# Design review: a nanobody against acyl carrier protein

The target is an acyl carrier protein from the Bacteroidota/Chlorobiota group, a small protein of the family that carries growing acyl chains during fatty acid synthesis. The binder is a 124-residue nanobody (VHH).

Target sequence: MKEKIIGIMAEVFEMPINEFPTEITQGNIENWDSLKHLNLIVELEDAFDKSFEPEEIGEMTSMDKIIEMIEK

Starting design: EVQLVESGGGLVQPGGSLTLSCAASGFISNYKRSAWYRQAPGKKRELVAGILSVGVEAYMDSVKGRFTISRDNAKNSVYLQMNSLRAEDTAVYYCATKAKPPSGKDKEEDKMLWGQGTLVTVSS

Structure prediction before any mutation:
């Protein structure tokens, strides 16, 4: 799961996987702006066949939170 | 069934303005978000602007300060105000909305509803 999410992030954020920080959070990734976030949510919904609530979208700002919302 | 209908496209000179509108043809529920995409000939469709039901807006860098997305909940309509238009803004603009369609079945899931597109041409 995590590897799939990282692959999607790399495409959406337009950055190589080897440039990702150890702790993947919006605060640690400068390129993770509001539009990139919305693109990430769209791609995650498609890849995992999910429909996230607006409240969940706002919380999905770290790897741990993203995994939590996908697994619900 | 419910369809999104875009309008407001057309031919405009560089520096001009257009307002795109996107209206749902019927009732929708559980509205989550709307967005405007655009696709120029020979290019991939790209997300231009989005707005969440809680009012958070997002824009691509090249349109920040020039484009404004907004929603009128009473009319189930989404707008894109485009100012200071440039030739590179020429594209077919598509409206999309994530919401529950009106079919009324138990556990009906949200769907991404799409419009047909409206052409914006920015040329002298």
């Amino acid at each position: 799961m995590k590897e799939k999410i990282i692959g999607i992030m790399a495409e959406v954020f337009e950055m190589p996987i080897n440039e990702f920080p150890t702790e993947i959070t919006q605060g640690n990734i400068e390129n993770w702006d509001s539009l990139k976030h919305l693109n990430l949510i769209v791609e995650l919904e498609d890849a995992f066949d999910k429909s996230f609530e607006p409240e969940e979208i706002g919380e999905m700002t770290s790897m741990d939170k993203i995994i939590e919302m996908i697994e619900k | 069934e419910v369809q999104l209908v875009e309008s407001g496209g057309g031919l405009v000179q560089p520096g001009g303005s257009l307002t795109l509108s996107c209206a749902a043809s019927g009732f929708i529920s559980n509205y989550k978000r709307s967005a405007w995409y655009r696709q120029a000939p020979g290019k991939k469709r790209e997300l231009v602007a989005g707005i969440l039901s809680v009012g958070v807006e997002a824009y691509m860098d090249s349109v920040k300060g020039r484009f404004t997305i907004s929603r009128d909940n009473a009319k189930n309509s989404v707008y894109l105000q485009m100012n200071s238009l440039r030739a590179e803004d020429t594209a077919v603009y598509y409206c999309a909305t994530k919401a529950k369609p009106p079919s009324g079945k138990d556990k009906e899931e949200d769907k991404m509803l799409w419009g047909q597109g409206t052409l914006v041409t920015v040329s002298s």

The site comprises target residues S34, L35, L38, N39, I41, V42, E43, E45, D46, P54 and I57 in helices, with S51 and F52 in loops. Numbering is sequential along each chain and follows no antibody scheme.

In the starting design, binder R33 and K98 form salt bridges with target E45, and binder K32 with target E53. Binder K32 and D110 hydrogen-bond to target S51. Binder L47 rests on target L35, L38 and N39, and binder A58 on target S34 and L35.

Each round makes one mutation in the parent, the best binder so far. However plausible they look, all structures and binding effects here are computed, not measured.

## Round 1: E109->K

The E109->K variant seems, by prediction, to bind about as strongly as the parent. Binder E109, in CDR3, has no lasting contact with the target, while the lysine forms a salt bridge with target D49. An exposed ion pair may gain little over the contacts both groups already make with water. The starting design remains the parent.

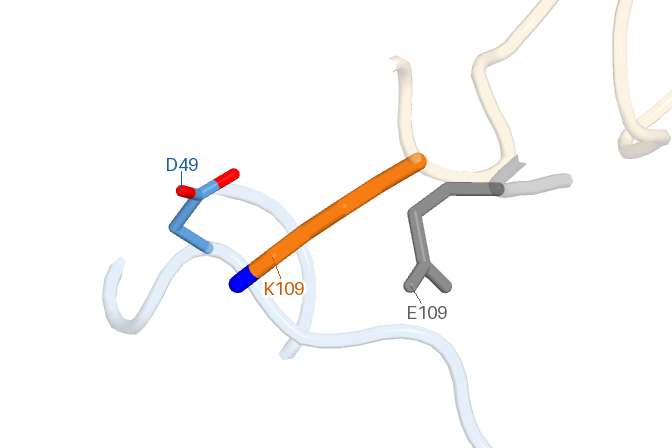
E109->K near target D49, with the old side chain in gray, the new one in orange and target residues in blue. Only one of the repeated predictions is pictured each time, with dashes for its possible hydrogen bonds; some don't hold up in repeat predictions, and the text doesn't count them.

## Round 2: R33->M

With R33->M, the binder is predicted to grip the target better. This CDR1 position gives up its salt bridge with target E45 and lies against target L38 and V42, and the pose shifts. Binder V56 now meets target L38 and P54, and binder A58 reaches target L38. In exchange, binder K32 leaves target S51 and E53, and binder L47 leaves target N39.

A flexible, nonpolar methionine probably suits this hydrophobic helix face well enough to outweigh the lost polar contacts. The variant becomes the parent.

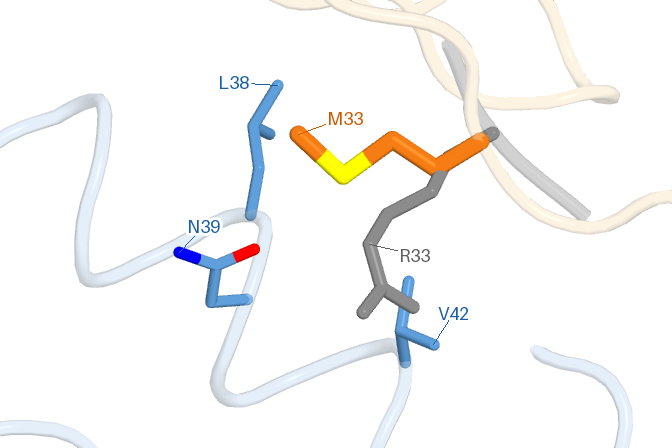
R33->M with target L38, N39 and V42, the old binder laid onto the new pose.

## Round 3: D110->H

Introducing D110->H leaves the predicted affinity about where it was. Binder D110, in CDR3, sits near the like charge of target D46. Histidine replaces that pairing with a hydrogen bond, and binder K32 gains a salt bridge with target E45. The contacts look more favorable and do not explain the level result. D110 stays.

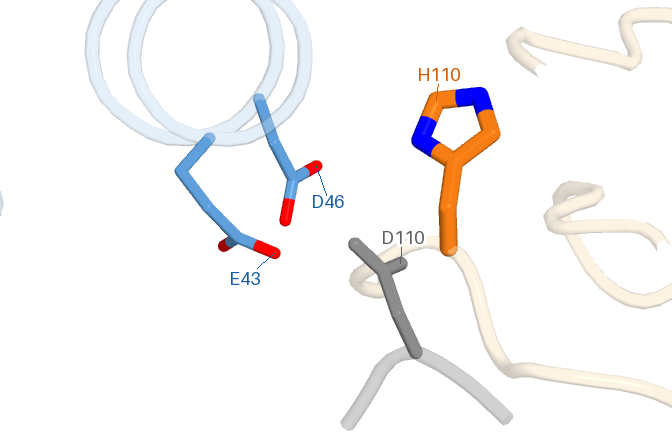
D110->H beside target E43 and D46.

## Round 4: Y59->I

Against the target, Y59->I makes for an essentially unchanged binder in the model. Both side chains at this CDR2 position only graze target S34 and L35, so the aromatic ring probably contributes little to the interface. The parent keeps its tyrosine.

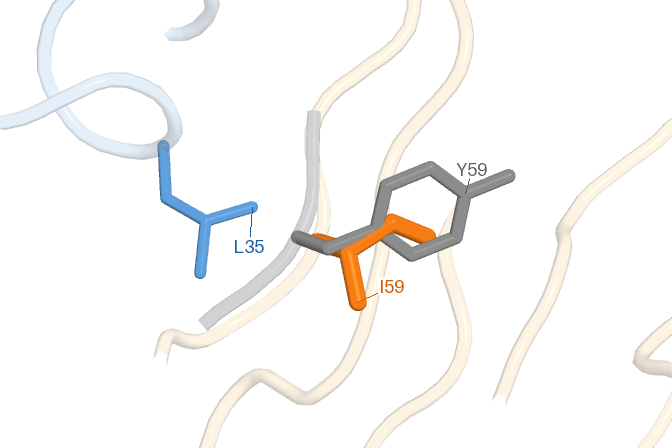
Y59->I near target L35.

## Round 5: Y59->F

Applied to this binder, Y59->F is predicted to be neutral for binding. The hydroxyl goes, and a glancing contact with target S34 and L35 becomes a backbone hydrogen bond to S34. Such a bond needs no particular side chain, which fits the tolerance for isoleucine too. The mutation is not kept.

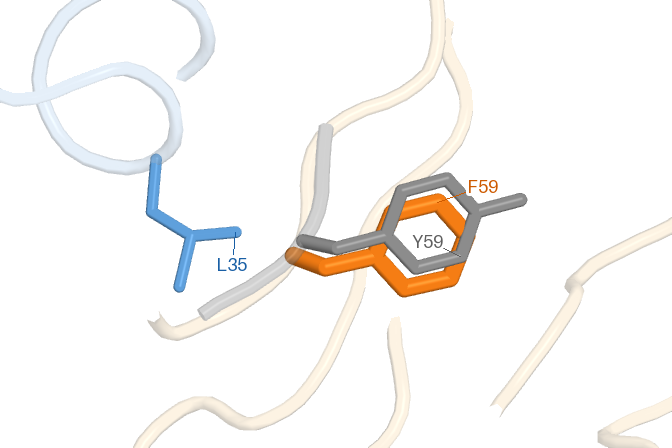
Y59->F near target L35.

## Round 6: K32->E

Here K32->E is examined, and modelled binding is essentially unaffected. Either residue at this CDR1 position leans on target V42. Glutamate brings a negative charge close to target E45 and D46, while binder K100 gains a salt bridge with target D49. The repulsion and the new attraction may offset each other. The parent retains K32.

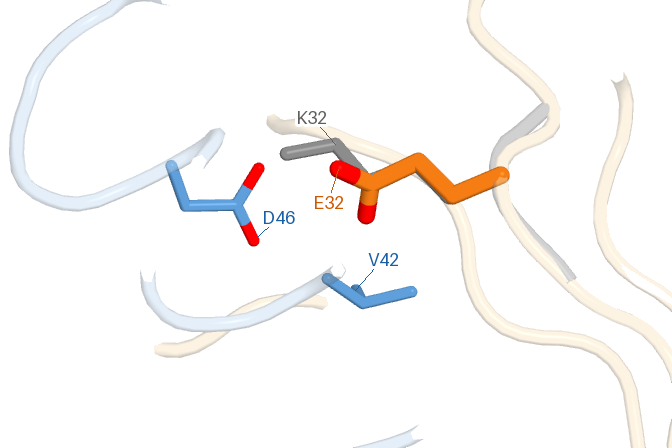
K32->E with target V42 and D46.

## Round 7: G50->Y

The G50->Y variant is predicted to bind far less strongly than the parent. Binder G50, in CDR2, lies just within reach of target L35 and L38. With tyrosine, no reliable complex emerges, so there are no new contacts to read. The likely cause is that glycine leaves room for the target helix and a large ring obstructs it. G50 stays.

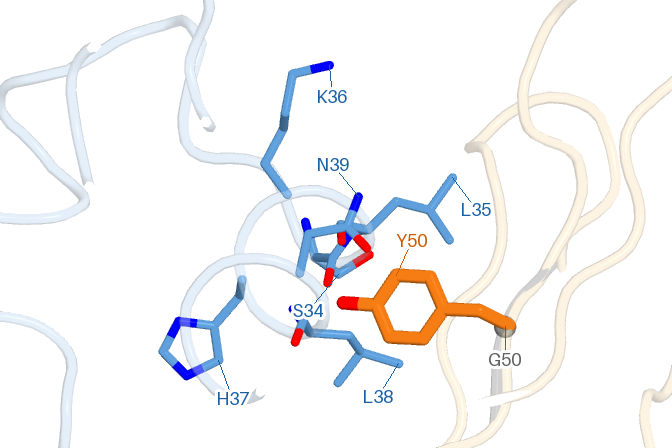
G50->Y laid onto the earlier design's pose, with target S34, L35, K36, H37, L38 and N39.

## Round 8: E57->L

With E57->L, the binder is expected to grip the target about the same. This CDR2 residue only brushes target L38, as either glutamate or leucine. A hydrophobic side chain presumably needs to be buried to help, and being near the patch is not enough. The parent is unchanged.

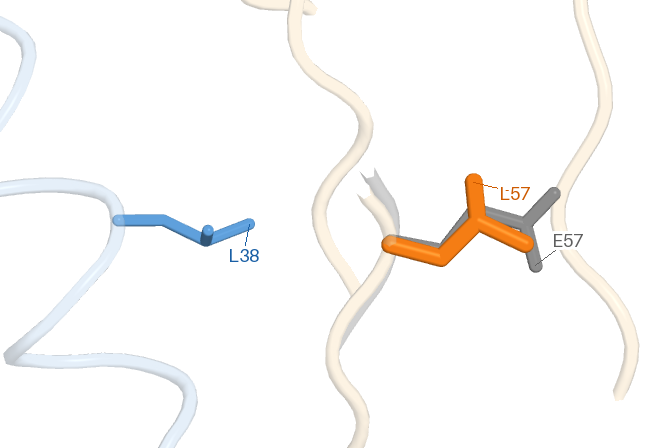
E57->L near target L38.

## Round 9: K98->R

Introducing K98->R raises the binder's predicted affinity. In the parent, binder K98 of CDR3 lies across target V42 and forms a salt bridge with target E43. Arginine preserves these contacts, and binder K100 gains a salt bridge with target D46. The longer side chain and broad guanidinium group may seat the loop better against this acidic stretch. R98 joins M33 in the new parent.

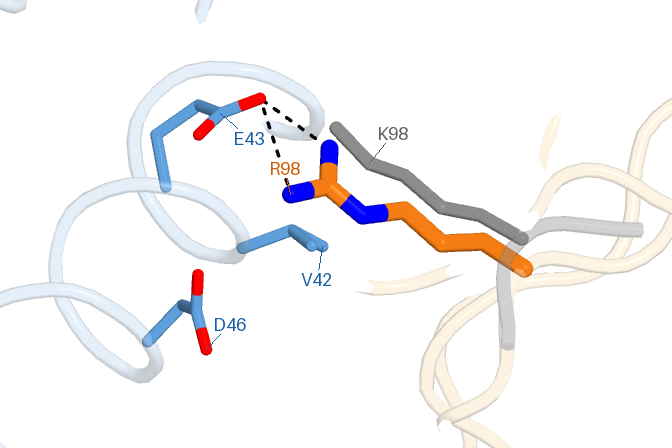
K98->R with target V42, E43 and D46.

## Round 10: G50->R

Against the target, G50->R makes for a far worse predicted binder. Where glycine hardly meets target L35 and L38, arginine hydrogen-bonds to the L35 backbone and presses on target L38 and N39. The pose shifts, however, and binder K32 loses target V42. As with tyrosine, bulk here appears to disturb the fit of the whole interface, which new local contacts cannot repay. The parent keeps G50.

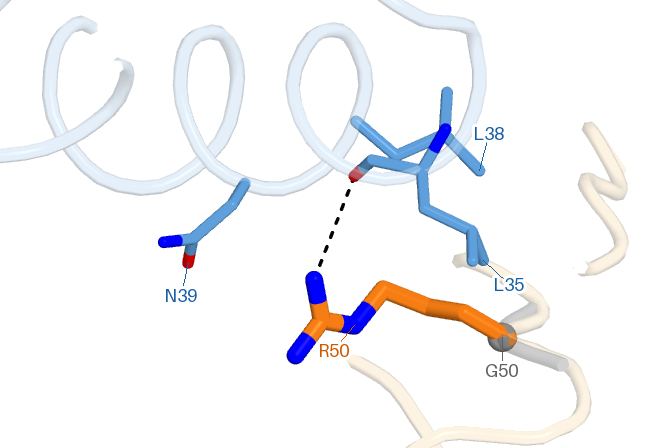
G50->R with target L35, L38 and N39.

## Round 11: V54->L

Applied to this binder, V54->L is predicted to be highly detrimental to binding. Binder V54, in CDR2, sits against target P54, whereas the leucine variant cannot be placed with confidence. Although both residues are hydrophobic, leucine is longer and branches farther from the backbone, so it may crowd the contact or alter the loop. The mutation is dropped.

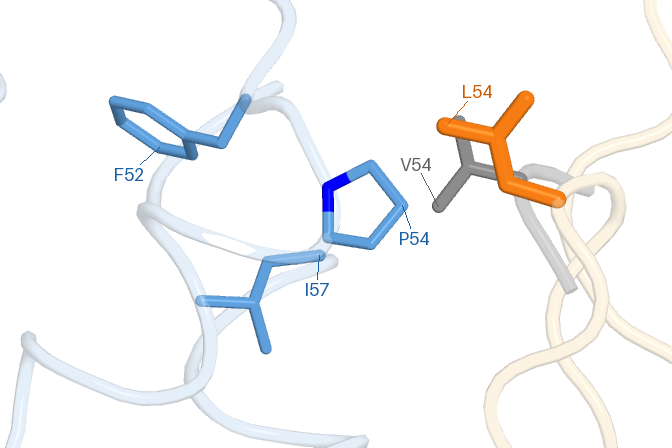
V54->L with target F52, P54 and I57.

## Round 12: A58->L

This round examines A58->L, which greatly diminishes computed binding. Binder A58, in CDR2, nestles among target S34, L35 and L38, and leucine yields no dependable binding geometry. The space probably fits a methyl group and little more. A58 stays.

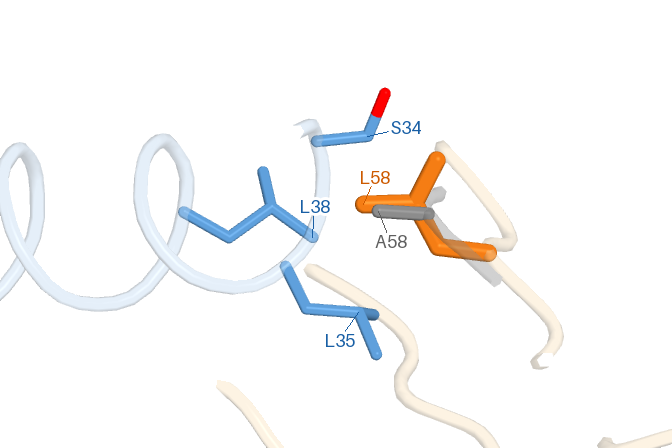
A58->L with target S34, L35 and L38.

## Round 13: A58->S

The A58->S variant seems, in the model, to bind less strongly than the parent. Serine keeps alanine's packing against target S34, L35 and L38, and adds hydrogen bonds to S34 and to the backbone of S34 and L35. Binder R98 also gains a salt bridge with target D46.

These gains do not account for the decline. One reading is that stripping water from a hydroxyl in this snug, partly nonpolar spot costs more than the bonds return. Alanine is retained.

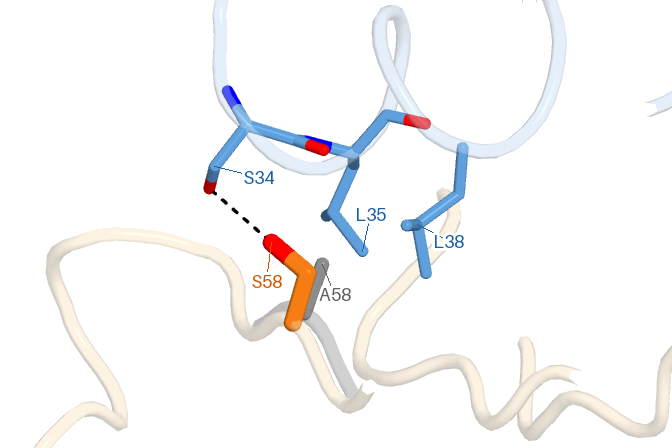
A58->S with target S34, L35 and L38.

## Round 14: E109->K

With E109->K, now alongside M33 and R98, the binder is predicted to grip the target better. The glutamate has no stable target contact, and the lysine only skims target D46. Elsewhere, binder R98 gains a salt bridge with D46, and binder K32 loses its contact with target V42.

The benefit may be indirect, with a more positive CDR3 suiting the acidic surface it faces. The same mutation is neutral in round 1, before the pose shift, so its value appears to depend on the surrounding design. This variant becomes the parent.

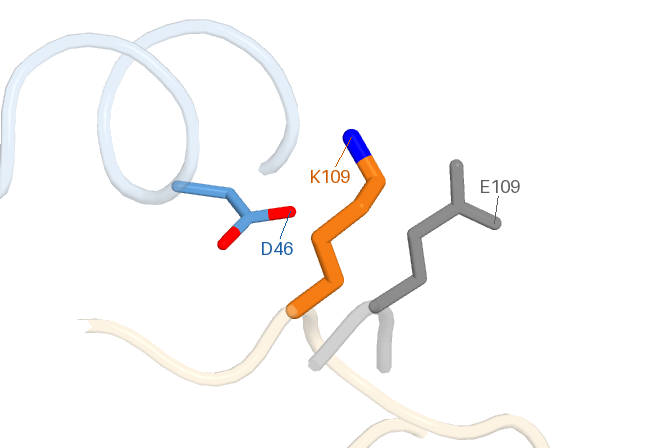
E109->K near target D46.

## Round 15: Y59->F

Introducing Y59->F into this parent keeps its predicted affinity about level. Tyrosine and phenylalanine both make only marginal contact with target S34 and L35, again suggesting that the hydroxyl matters little. Y59 stays.

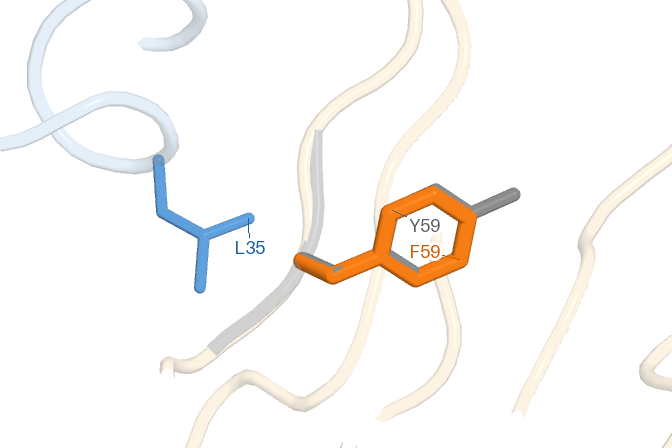
Y59->F beside target L35.

## Round 16: V54->L

Against the target, V54->L again makes for a far worse binder by prediction. Valine rests on target P54, and with leucine the complex has no convincing arrangement. The added lysine in CDR3 does not rescue what looks like a shape problem in CDR2. The parent keeps V54.

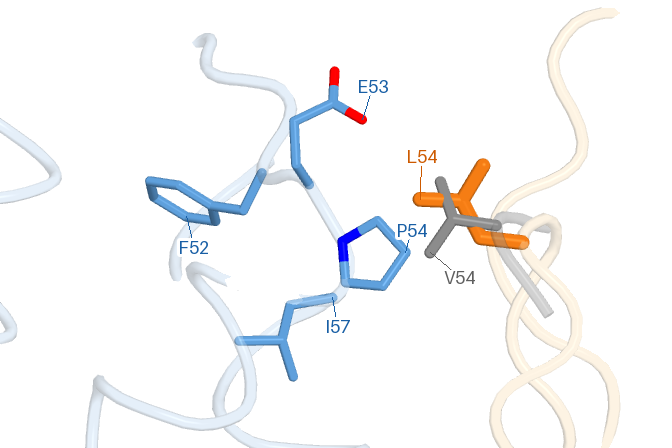
V54->L with target F52, E53, P54 and I57.

## Round 17: R98->N

Applied to this binder, R98->N is predicted to harm binding severely. Arginine covers target V42 and pairs with target E43 and D46. Asparagine scarcely reaches V42 and forms no salt bridge, and binder D110 also loses its packing against target D46. Taken with the lysine comparison, this suggests that the position needs both length and positive charge. R98 stays.

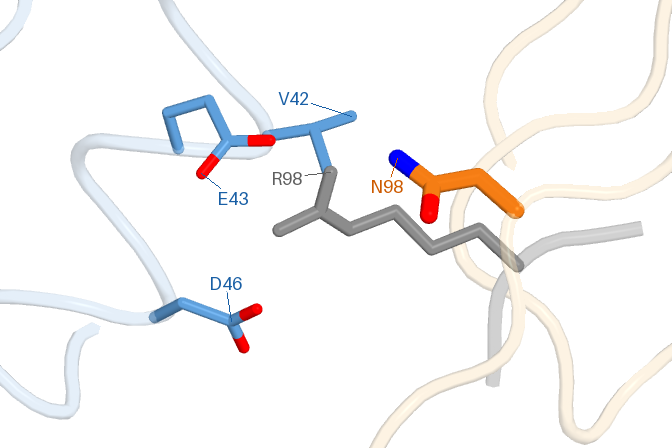
R98->N with target V42, E43 and D46.

## Round 18: A58->N

Here A58->N is examined, and expected binding is sharply diminished. Alanine's close fit with target S34, L35 and L38 gives way to a complex too uncertain to interpret. Asparagine and leucine differ in polarity, yet both cost more than serine, which points to size as the main constraint. The mutation is not carried forward.

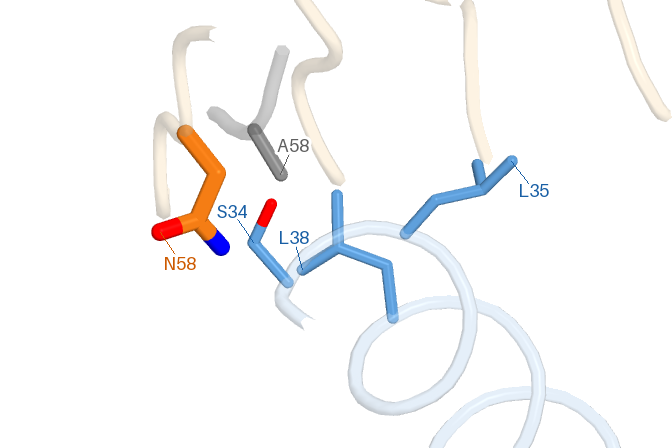
A58->N with target S34, L35 and L38.

## Round 19: L52->Y

The L52->Y variant is computed to bind far less strongly than the parent. Binder L52, in CDR2, makes a hydrophobic contact with target L38, and the tyrosine variant has no trustworthy placement. A long, rigid ring with a polar tip may not fit where leucine does. The parent stands.

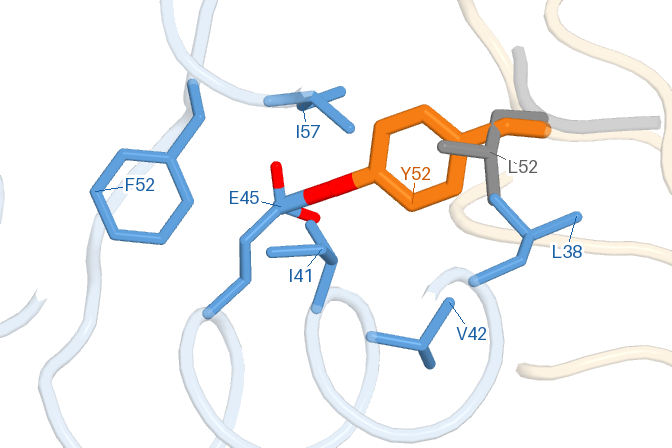
L52->Y with target L38, I41, V42, E45, F52 and I57.

## The best design

The best design is the round 14 variant, which carries R33->M, K98->R and E109->K. It is predicted to bind far better than the starting design, with moderate confidence in the modelled interface.

Final design: EVQLVESGGGLVQPGGSLTLSCAASGFISNYKMSAWYRQAPGKKRELVAGILSVGVEAYMDSVKGRFTISRDNAKNSVYLQMNSLRAEDTAVYYCATRAKPPSGKDKEKDKMLWGQGTLVTVSS

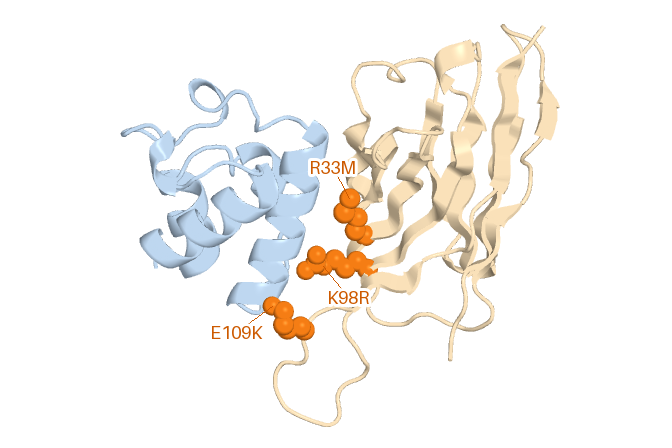
The whole final complex, with the target in pale blue, the binder in pale orange and the side chains that differ from the start as orange spheres.

## What this target wants from a binder

The predictions favor closely fitted nonpolar side chains over target L35, L38, V42 and P54. Binder M33 covers target L38 and V42 and is preferred to arginine. Binder framework residue L47 meets target L35, binder L52 and V56 meet target L38, and binder V54 and V56 meet target P54.

Along the acidic edge, the predictions favor a positively charged CDR3. Binder position 98 does best with arginine, which spans target V42 to reach E43 and D46, while binder K100 also pairs with target D46. Lysine at binder position 109 helps in the design that already has M33 and R98. The substitutions tried at binder positions 32, 57, 59 and 110 make little difference.

The main things to avoid are a short, neutral residue at binder position 98 and added bulk on the contact face of CDR2, where the predictions favor keeping G50, L52, V54 and A58. Even serine is unfavorable in place of that alanine. An extra hydrogen bond or salt bridge is not by itself a sign of stronger predicted binding, and it appears unable to make up for a poorer fit on the hydrophobic patch.